The target was a PadR family transcriptional regulator from a Candidatus Aminicenantes bacterium.

Target sequence (residues cited without a prefix): MDRILTRAEEFLLLAVLKLGDNAYPVSIFDEIGKATGSSWTLGAIYFPLQRLEEKGLLTSVLGDPTSERGGKSRRYYRITGSGLEALSAARRAQDNMWHGVEWARTK

Starting antibody Fv (H: heavy, L: light, each chain numbered sequentially): VH: QVQLVQSGAEVKKPGASVKVSCKASGYTFENYYIHWVRQAPGQGLEWMGNIYPFFNFKNYAEKFKNRVTMTRDTSISTAYMELSRLRSDDTAVYYCAREHGDWELDYWGQGTLVTVSS VL: DIVMTQSPLSLPVTPGEPASISCRSSQNLVLSNGDIALEWYLQKPGQSPQLLIYKASNRFSGVPDRFSGSGSGTDFTLKISRVEAEDVGVYYCFQNLQTRLTFGQGTKVEIK

Here is the predicted structure of the unmutated complex.
Amino acid sequence: MDRILTRAEEFLLLAVLKLGDNAYPVSIFDEIGKATGSSWTLGAIYFPLQRLEEKGLLTSVLGDPTSERGGKSRRYYRITGSGLEALSAARRAQDNMWHGVEWARTK
Amino acid sequence: QVQLVQSGAEVKKPGASVKVSCKASGYTFENYYIHWVRQAPGQGLEWMGNIYPFFNFKNYAEKFKNRVTMTRDTSISTAYMELSRLRSDDTAVYYCAREHGDWELDYWGQGTLVTVSS
Amino acid sequence: DIVMTQSPLSLPVTPGEPASISCRSSQNLVLSNGDIALEWYLQKPGQSPQLLIYKASNRFSGVPDRFSGSGSGTDFTLKISRVEAEDVGVYYCFQNLQTRLTFGQGTKVEIK
């Protein structure tokens, strides 16, 4: 079923993709803030990540605690093949909607 | 149906570069990672990196990140791996492989022997 | 990087007998959805590698049912119930939990 991703879902999937093996809630939050200039709350990250995983667009694993992280476990995310397909479809849909739109450079 | 066909064997001198091609057919090329794996004579498989063609998105193994470049041409469904500053210990068979679904390398190219010798 | 350790590295066998290959990972390979990021590949002499088992226990299409995979967490096993001459080659375990993927050292299976 081809469901159009929301903008928030696109940003989350892209952040996870770009972060590779270092995608956990704090790093995802930082990546989105850095890339978009928007201020998301860290609390606004957790639920959408869980929903994307429930939809099969992400997977995760609980990383072991280390002294470097003060003994805290981190949940690491990775985009799935379905997540990549969803991102590709979203990009194609946007490109198709822009097709035929003409715009000029500013002076 | 799915097929990956690689370019032919190459002989190179130390310090040169080599570019191996991998032409895909039988599926939508841009929607699947292509991985590159090498095997030195008598040794095991060593993952080098991958590329997701739609986004031109790449991941490189740490060992190779400063010497490898992975590219693609989606118009001819072809992935490329270029390894620079070749050394004799880069002599190996280089394979491309498709990642299908969630992380399976289900189809492999036939391999390309690259020999590095003076 | 996740280290994959195979045992034994060399496994001479007699046709008709069972064979067992162990693989241990330096990290837990079980994902939150229960899937296991562990695969087995066979490279027959002079050939490219071929996928045998994915998600630790699922046989890939066309793989004979004498091959079975088991294990969870960090310890995994590939079993061949009765080895045939065509089963000779090098068997590799492989993790795909992370974007930086790794193979085990390989186990060479050969006829005594």
């Amino acid at each position: 079923m081809d469901r159009i991703l929301t903008r928030a879902e696109e940003f989350l999937l892209l952040a996870v993709l770009k972060l590779g093996d270092n995608a956990y809630p704090v790093s995802i939050f930082d990546e989105i803030g850095k890339a978009t200039g928007s201020s998301w709350t860290l609390g606004a990250i957790y639920f959408p990540l869980q929903r994307l995983e429930e939809k099969g667009l992400l997977t995760s694993v609980l990383g072991d605690p280390t002294s470097e992280r003060g003994g805290k476990s981190r949940r690491y995310y990775r985009i799935t093949g379905s997540g990549l397909e969803a991102l590709s479809a979203a990009r194609r849909a946007q490109d198709n909607m822009w097709h035929g739109v003409e715009w000029a450079r500013t002076k | 149906q799915v097929q990956l066909v690689q370019s032919g064997a190459e002989v190179k001198k130390p310090g040169a570069s080599v570019k191996v091609s991998c032409k895909a057919s039988g599926y939508t090329f841009e929607n699947y990672y292509i991985h590159w794996v090498r095997q030195a004579p008598g040794q095991g498989l060593e993952w080098m990196g991958n590329i997701y063609p739609f986004f031109n998105f790449k991941n490189y193994a740490e060992k190779f990140k400063n010497r490898v470049t992975m590219t693609r041409d989606t118009s001819i469904s072809t992935a490329y791996m270029e390894l620079s500053r070749l050394r004799s210990d880069d002599t190996a068979v280089y394979y491309c492989a498709r990642e299908h679904g969630d992380w399976e390398l289900d189809y492999w190219g036939q391999g390309t022997l690259v020999t590095v010798s003076s | 990087d996740i280290v994959m350790t195979q045992s034994p590295l060399s496994l001479p066998v007699t046709p008709g007998e069972p064979a067992s290959i162990s693989c241990r990972s330096s990290q837990n390979l079980v994902l939150s959805n229960g899937d296991i990021a562990l695969e087995w590949y066979l490279q027959k002499p002079g050939q490219s590698p071929q996928l045998l088992i994915y998600k630790a226990s699922n046989r890939f299409s066309g793989v004979p049912d004498r091959f079975s995979g088991s294990g969870s967490g960090t310890d995994f096993t590939l079993k061949i119930s009765r080895v045939e001459a065509e089963d000779v080659g090098v068997y590799y375990c492989f993790q795909n939990l992370q974007t930086r993927l790794t193979f085990g050292q390989g186990t060479k299976v050969e006829i005594k």

All structures and changes in binding described here were predicted by computation, and none was measured.

## Step 1: H:F54Y

In CDR-H2, H:F54 lay against S88, R91 and R92 on a target helix. With tyrosine in its place, the modelled interface deteriorated, and the starting Fv remained the working design. The new ring kept S88 and R91 but lost R92, suggesting that the added hydroxyl disturbed its fit.

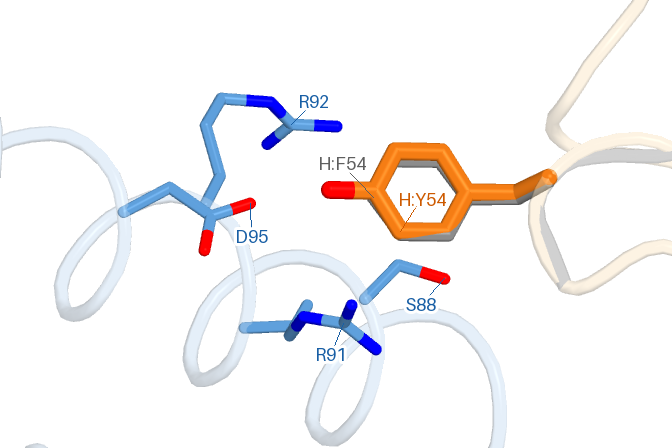
H:F54Y beside target S88, R91, R92 and D95, with the old side chain gray, the new one orange and target residues blue. These views use one predicted model apiece and draw its polar contacts as dashes; the discussion ignores those that don't recur across predictions.

## Step 2: H:F54D, H:D102P, L:L101I

The same phenylalanine was mutated along with H:D102 in CDR-H3, which had no stable contact, and L:L101 in CDR-L3, which grazed R78. The modelled interface deteriorated sharply, and the set was dropped.

H:D54 hydrogen-bonded to S88 and, through its backbone, to R91. H:P102 brushed G81, while L:I101 made no lasting contact. Polar bonds may have been a poor substitute for the ring's broad packing, though the mutations were not separated.

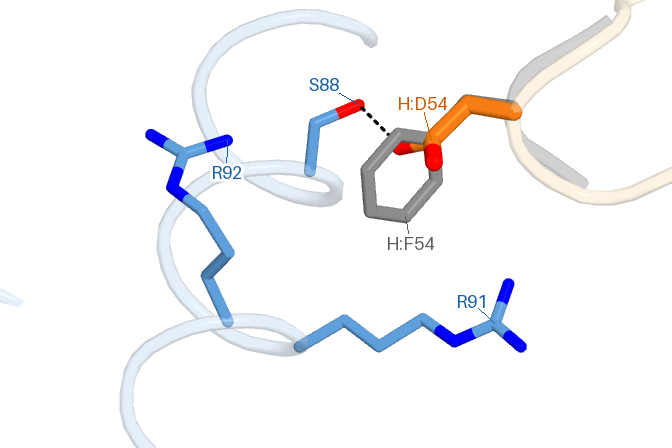
H:F54D with target S88, R91 and R92.

## Step 3: H:F55L

The neighbouring CDR-H2 ring, H:F55, rested on L87 and S88. Leucine left the modelled interface essentially unchanged and was not adopted. It only skimmed L17, L84 and S88, so close aromatic packing appeared dispensable here.

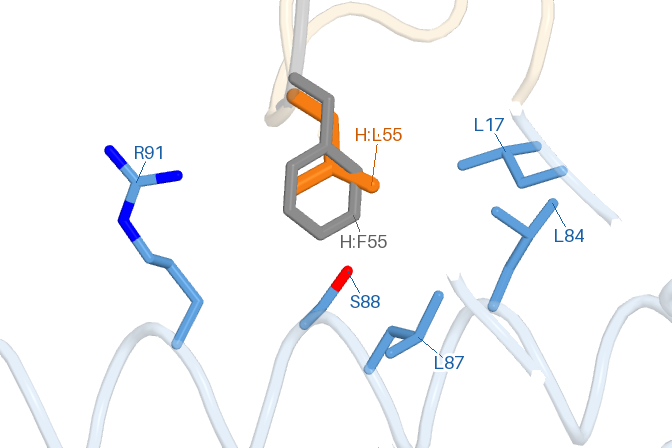
H:F55L among target L17, L84, L87, S88 and R91.

## Step 4: L:S32P

L:S32 in CDR-L1 hydrogen-bonded to E53 and to S60 on a target strand, including a bond between the two backbones. Proline made the modelled interface deteriorate severely and was rejected.

The variant could not be placed reliably on the target. Proline lacks both a hydroxyl and a backbone NH and restricts the loop's shape, so it probably disrupted the pairing with the strand.

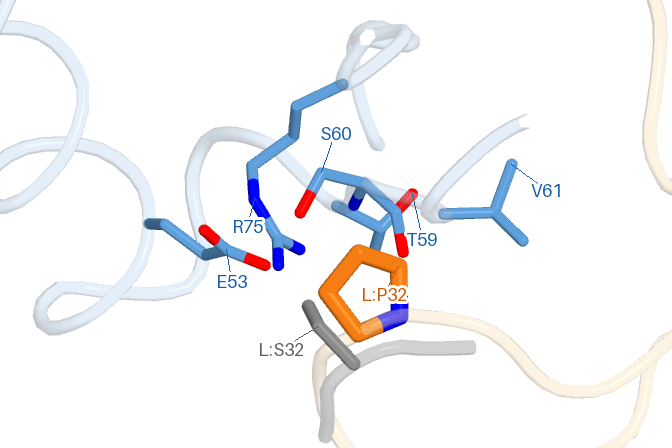
L:S32P overlaid on the working design's pose, near target E53, T59, S60, V61 and R75.

## Step 5: H:N31L, H:Y52L, L:L31Y

H:N31 in CDR-H1 lightly touched S88 and R92, H:Y52 in CDR-H2 covered L84 and hydrogen-bonded to S88, and L:L31 in CDR-L1 leaned on T59. Under these mutations the modelled interface deteriorated, so none was kept.

H:L31 grazed S88, H:L52 met L17 and L84 without the S88 bond, and L:Y31 kept T59 while bonding to R78. Nearby, H:F54 lost R92 and H:F55 lost S88. A looser hold on that helix may have outweighed the gains.

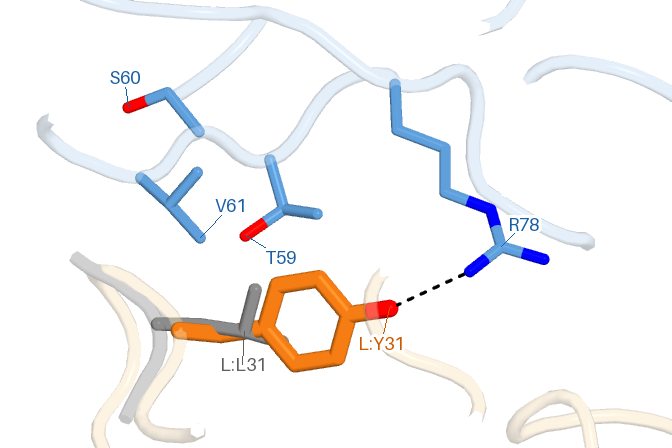
L:L31Y with target T59, S60, V61 and R78.

## Step 6: H:Y33W

H:Y33 in CDR-H1 sat against L84. The modelled interface improved with tryptophan, and this variant became the working design. H:W33 reached both L17 and L84, so the larger ring probably covered more of the hydrophobic patch formed by these helical leucines.

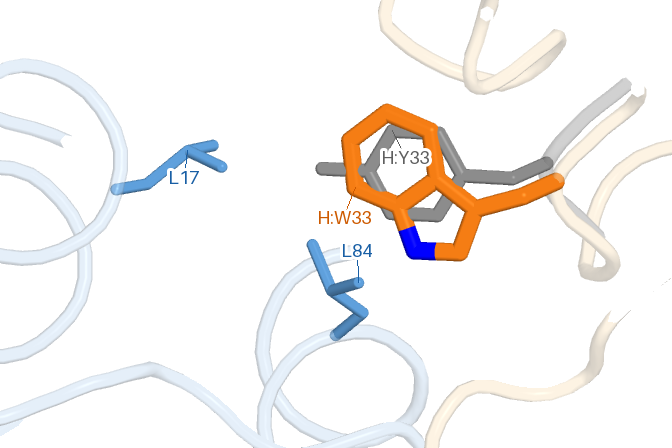
H:Y33W with target L17 and L84.

## Step 7: L:Q98R

In CDR-L3, L:Q98 lay against the target loop residue D21. With arginine the modelled interface held level, and the working design stayed as it was.

L:R98 formed a salt bridge with D21, bonded to that residue's backbone, touched Y76 and made a backbone hydrogen bond to R78. The cost of removing water from charged groups may have offset these additions.

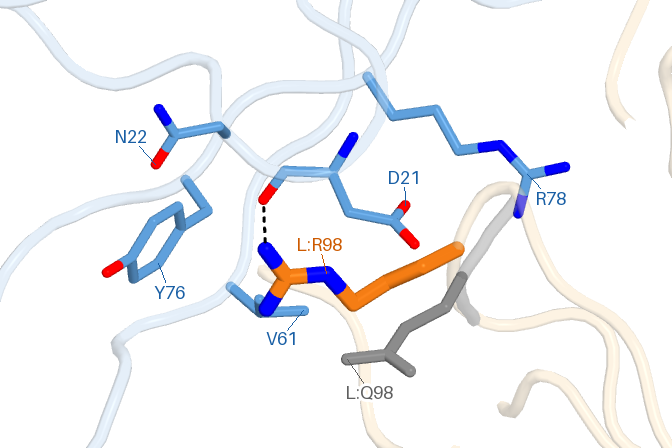
L:Q98R near target D21, N22, V61, Y76 and R78.

## Step 8: H:N31D

H:N31 now made only glancing contact with E85 and S88. When it became aspartate, the modelled interface deteriorated, and asparagine was retained.

H:D31 gained a salt bridge to R92, which did not explain the result. Possibly another negative charge was unwelcome near target E85 and the binder's own H:E30, which already paired with R92.

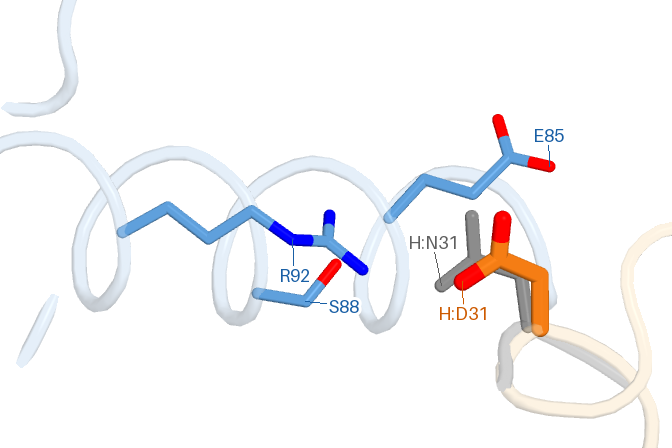
H:N31D with target E85, S88 and R92.

## Step 9: H:F54G, L:Q98N, L:T99Y

H:F54 still spanned S88, R91 and R92, while in CDR-L3 L:Q98 touched D21 and L:T99 hydrogen-bonded to it. The modelled interface deteriorated with this combination, which was set aside.

H:G54 had no stable contact, and the salt bridge from H:E30 to R92 disappeared. L:N98 made only faint contacts, and L:Y99 lay against G20, D21 and R78 without threonine's hydrogen bonds. Losing the H:F54 ring was a plausible contributor, consistent with steps 1 and 2.

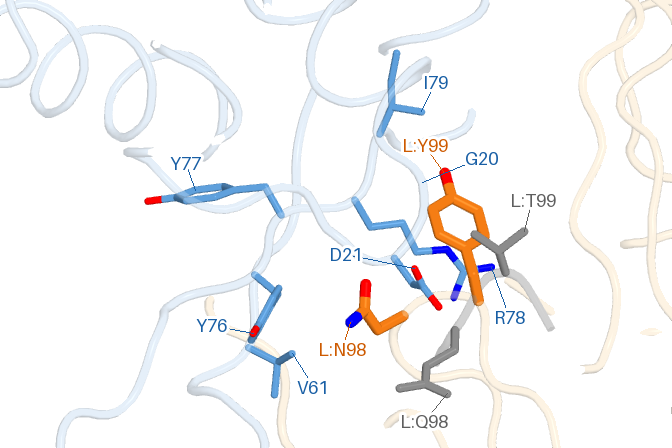
L:T99Y and L:Q98N near target G20, D21, Y76 and R78.

## Step 10: H:H100Q, H:G101S, L:T99E

Neither H:H100 nor H:G101 in CDR-H3 consistently touched the target, whereas L:T99 bonded to D21. A large deterioration of the modelled interface followed, and the mutations were discarded.

Both heavy-chain positions stayed out of contact, but L:E99 brought its carboxylate close to D21. Charge repulsion was the likeliest cause, although a change in CDR-H3 shape could not be excluded.

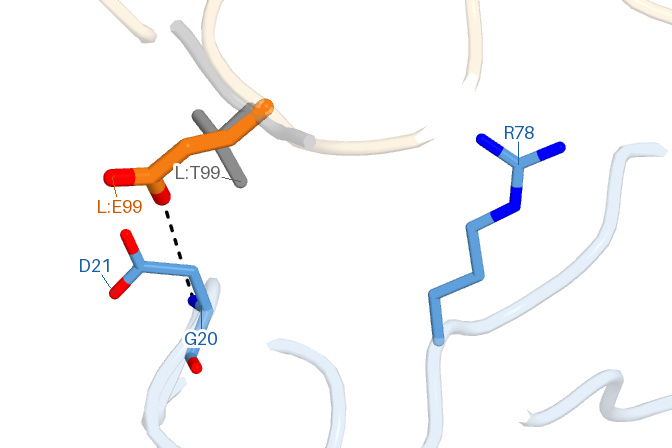
L:T99E with target G20, D21 and R78.

## Step 11: L:L31K, L:S32G, L:N33I

Along CDR-L1, L:L31 rested on T59, L:S32 bonded to S60 and R75, and L:N33 brushed T59. Replacing all three caused the modelled interface to deteriorate greatly, so the loop was left as before.

No dependable pose emerged from which to read new contacts. As in step 4, the serine was gone, which hinted at its importance without isolating it.

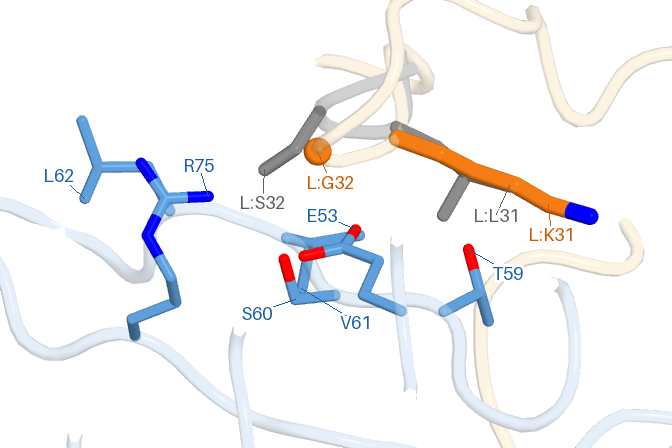
L:S32G and L:L31K with target E53, T59, S60 and R75.

## Step 12: L:L31F, L:Q98R, L:T99V

Going in, L:L31 touched T59, L:Q98 lay on D21, and L:T99 hydrogen-bonded to D21 through side chain and backbone. The modelled interface improved, and all three mutations joined H:Y33W in the working design.

L:F31 kept T59, and L:R98 kept D21 while adding a backbone bond to R78. L:V99 fitted against G20 and D21 with its backbone bond intact, and H:W103 in CDR-H3 gained packing against T59 and T80. Since L:Q98R alone had been neutral, the benefit probably involved one or both hydrophobic replacements, perhaps together with the arginine.

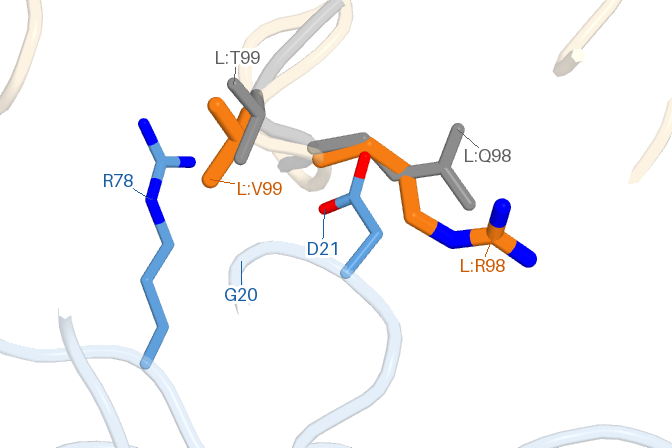
L:T99V and L:Q98R beside target G20, D21 and R78.

## Step 13: H:E99Q

H:E99 in CDR-H3 had no persistent target partner. Removing its charge made no appreciable difference to the modelled interface, and glutamate stayed. Glutamine also remained out of contact, suggesting that this charge mattered little in the working design.

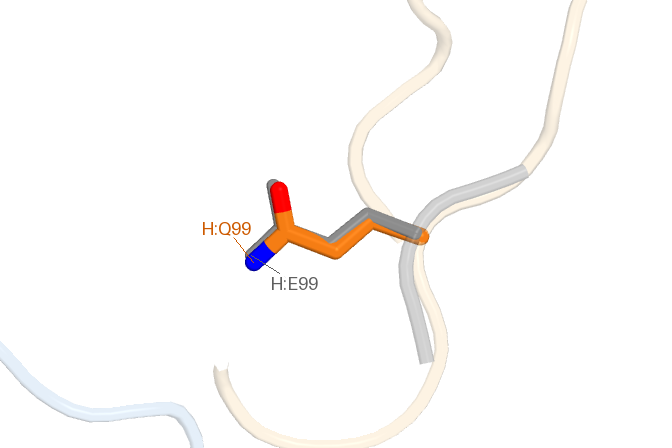
H:E99Q, with no target residue close enough to be drawn.

## Step 14: H:G101L, L:L97F, L:R100K

H:G101 now grazed G81. In CDR-L3, L:L97 touched V61 and bonded through its backbone to R78, while the backbone of L:R100 bonded to D21. The modelled interface came out about the same, and the set was not carried forward.

H:L101 settled against G81 with a bond between their backbones, L:F97 preserved leucine's contacts, and L:K100 only brushed D21. Elsewhere L:S32 lost a bond to S60, so gains and losses may have cancelled.

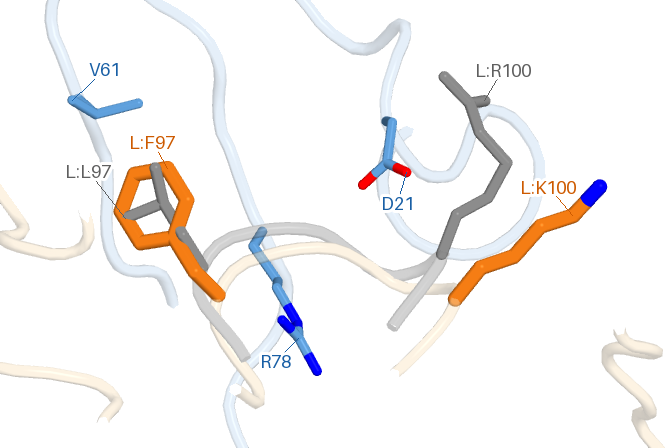
L:L97F and L:R100K with target D21, V61 and R78.

## Step 15: L:R100K

L:R100, with its backbone bond to D21, was next mutated alone. The modelled interface neither improved nor deteriorated noticeably, and arginine was kept. Lysine made the same bond, so the swap was probably tolerated because the contact ran through the main chain.

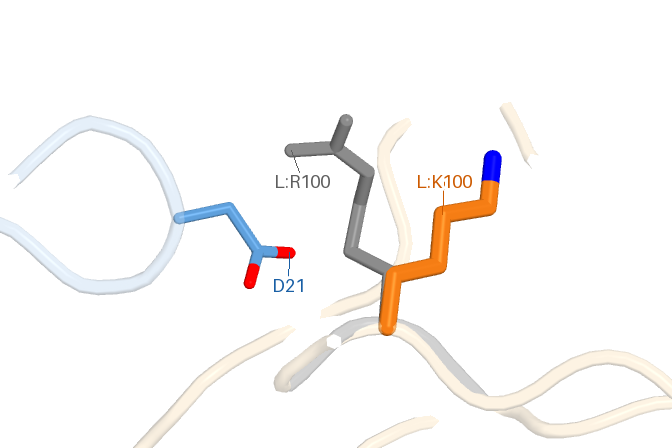
L:R100K beside target D21.

## The resulting design

The best design overall came from step 12 and carried H:Y33W, L:L31F, L:Q98R and L:T99V. Its modelled interface was greatly improved over the start and was predicted with confidence.

Final sequence: VH: QVQLVQSGAEVKKPGASVKVSCKASGYTFENYWIHWVRQAPGQGLEWMGNIYPFFNFKNYAEKFKNRVTMTRDTSISTAYMELSRLRSDDTAVYYCAREHGDWELDYWGQGTLVTVSS VL: DIVMTQSPLSLPVTPGEPASISCRSSQNLVFSNGDIALEWYLQKPGQSPQLLIYKASNRFSGVPDRFSGSGSGTDFTLKISRVEAEDVGVYYCFQNLRVRLTFGQGTKVEIK

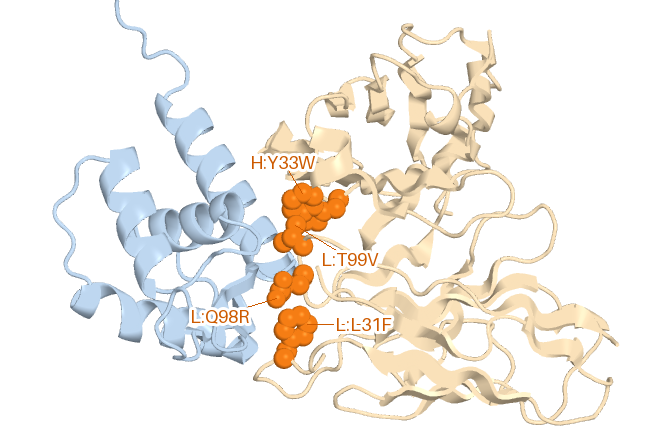
The final complex, with the target pale blue, the binder pale orange and side chains that differ from the start as orange spheres.

## What the predictions favored

On the target's helices, the predictions favored aromatic packing: tryptophan at H:33 across L17 and L84, and phenylalanine at H:54 along S88, R91 and R92. H:Y52 and H:F57 extended this surface, H:E30 paired with R92, and H:55 accepted either phenylalanine or leucine.

On the strands, they favored serine at L:32 to hydrogen-bond with S60, alongside hydrophobic side chains at L:31 and H:103 over T59. CDR-L3 held D21 and R78 largely through backbone bonds, and the best combination placed arginine at L:98 and a compact, uncharged valine at L:99.

The predictions argued against replacing H:F54 or L:S32, against aspartate at H:31 and, less directly, against an acidic side chain beside target D21. Extra salt bridges or hydrogen bonds did not by themselves ensure better predicted binding.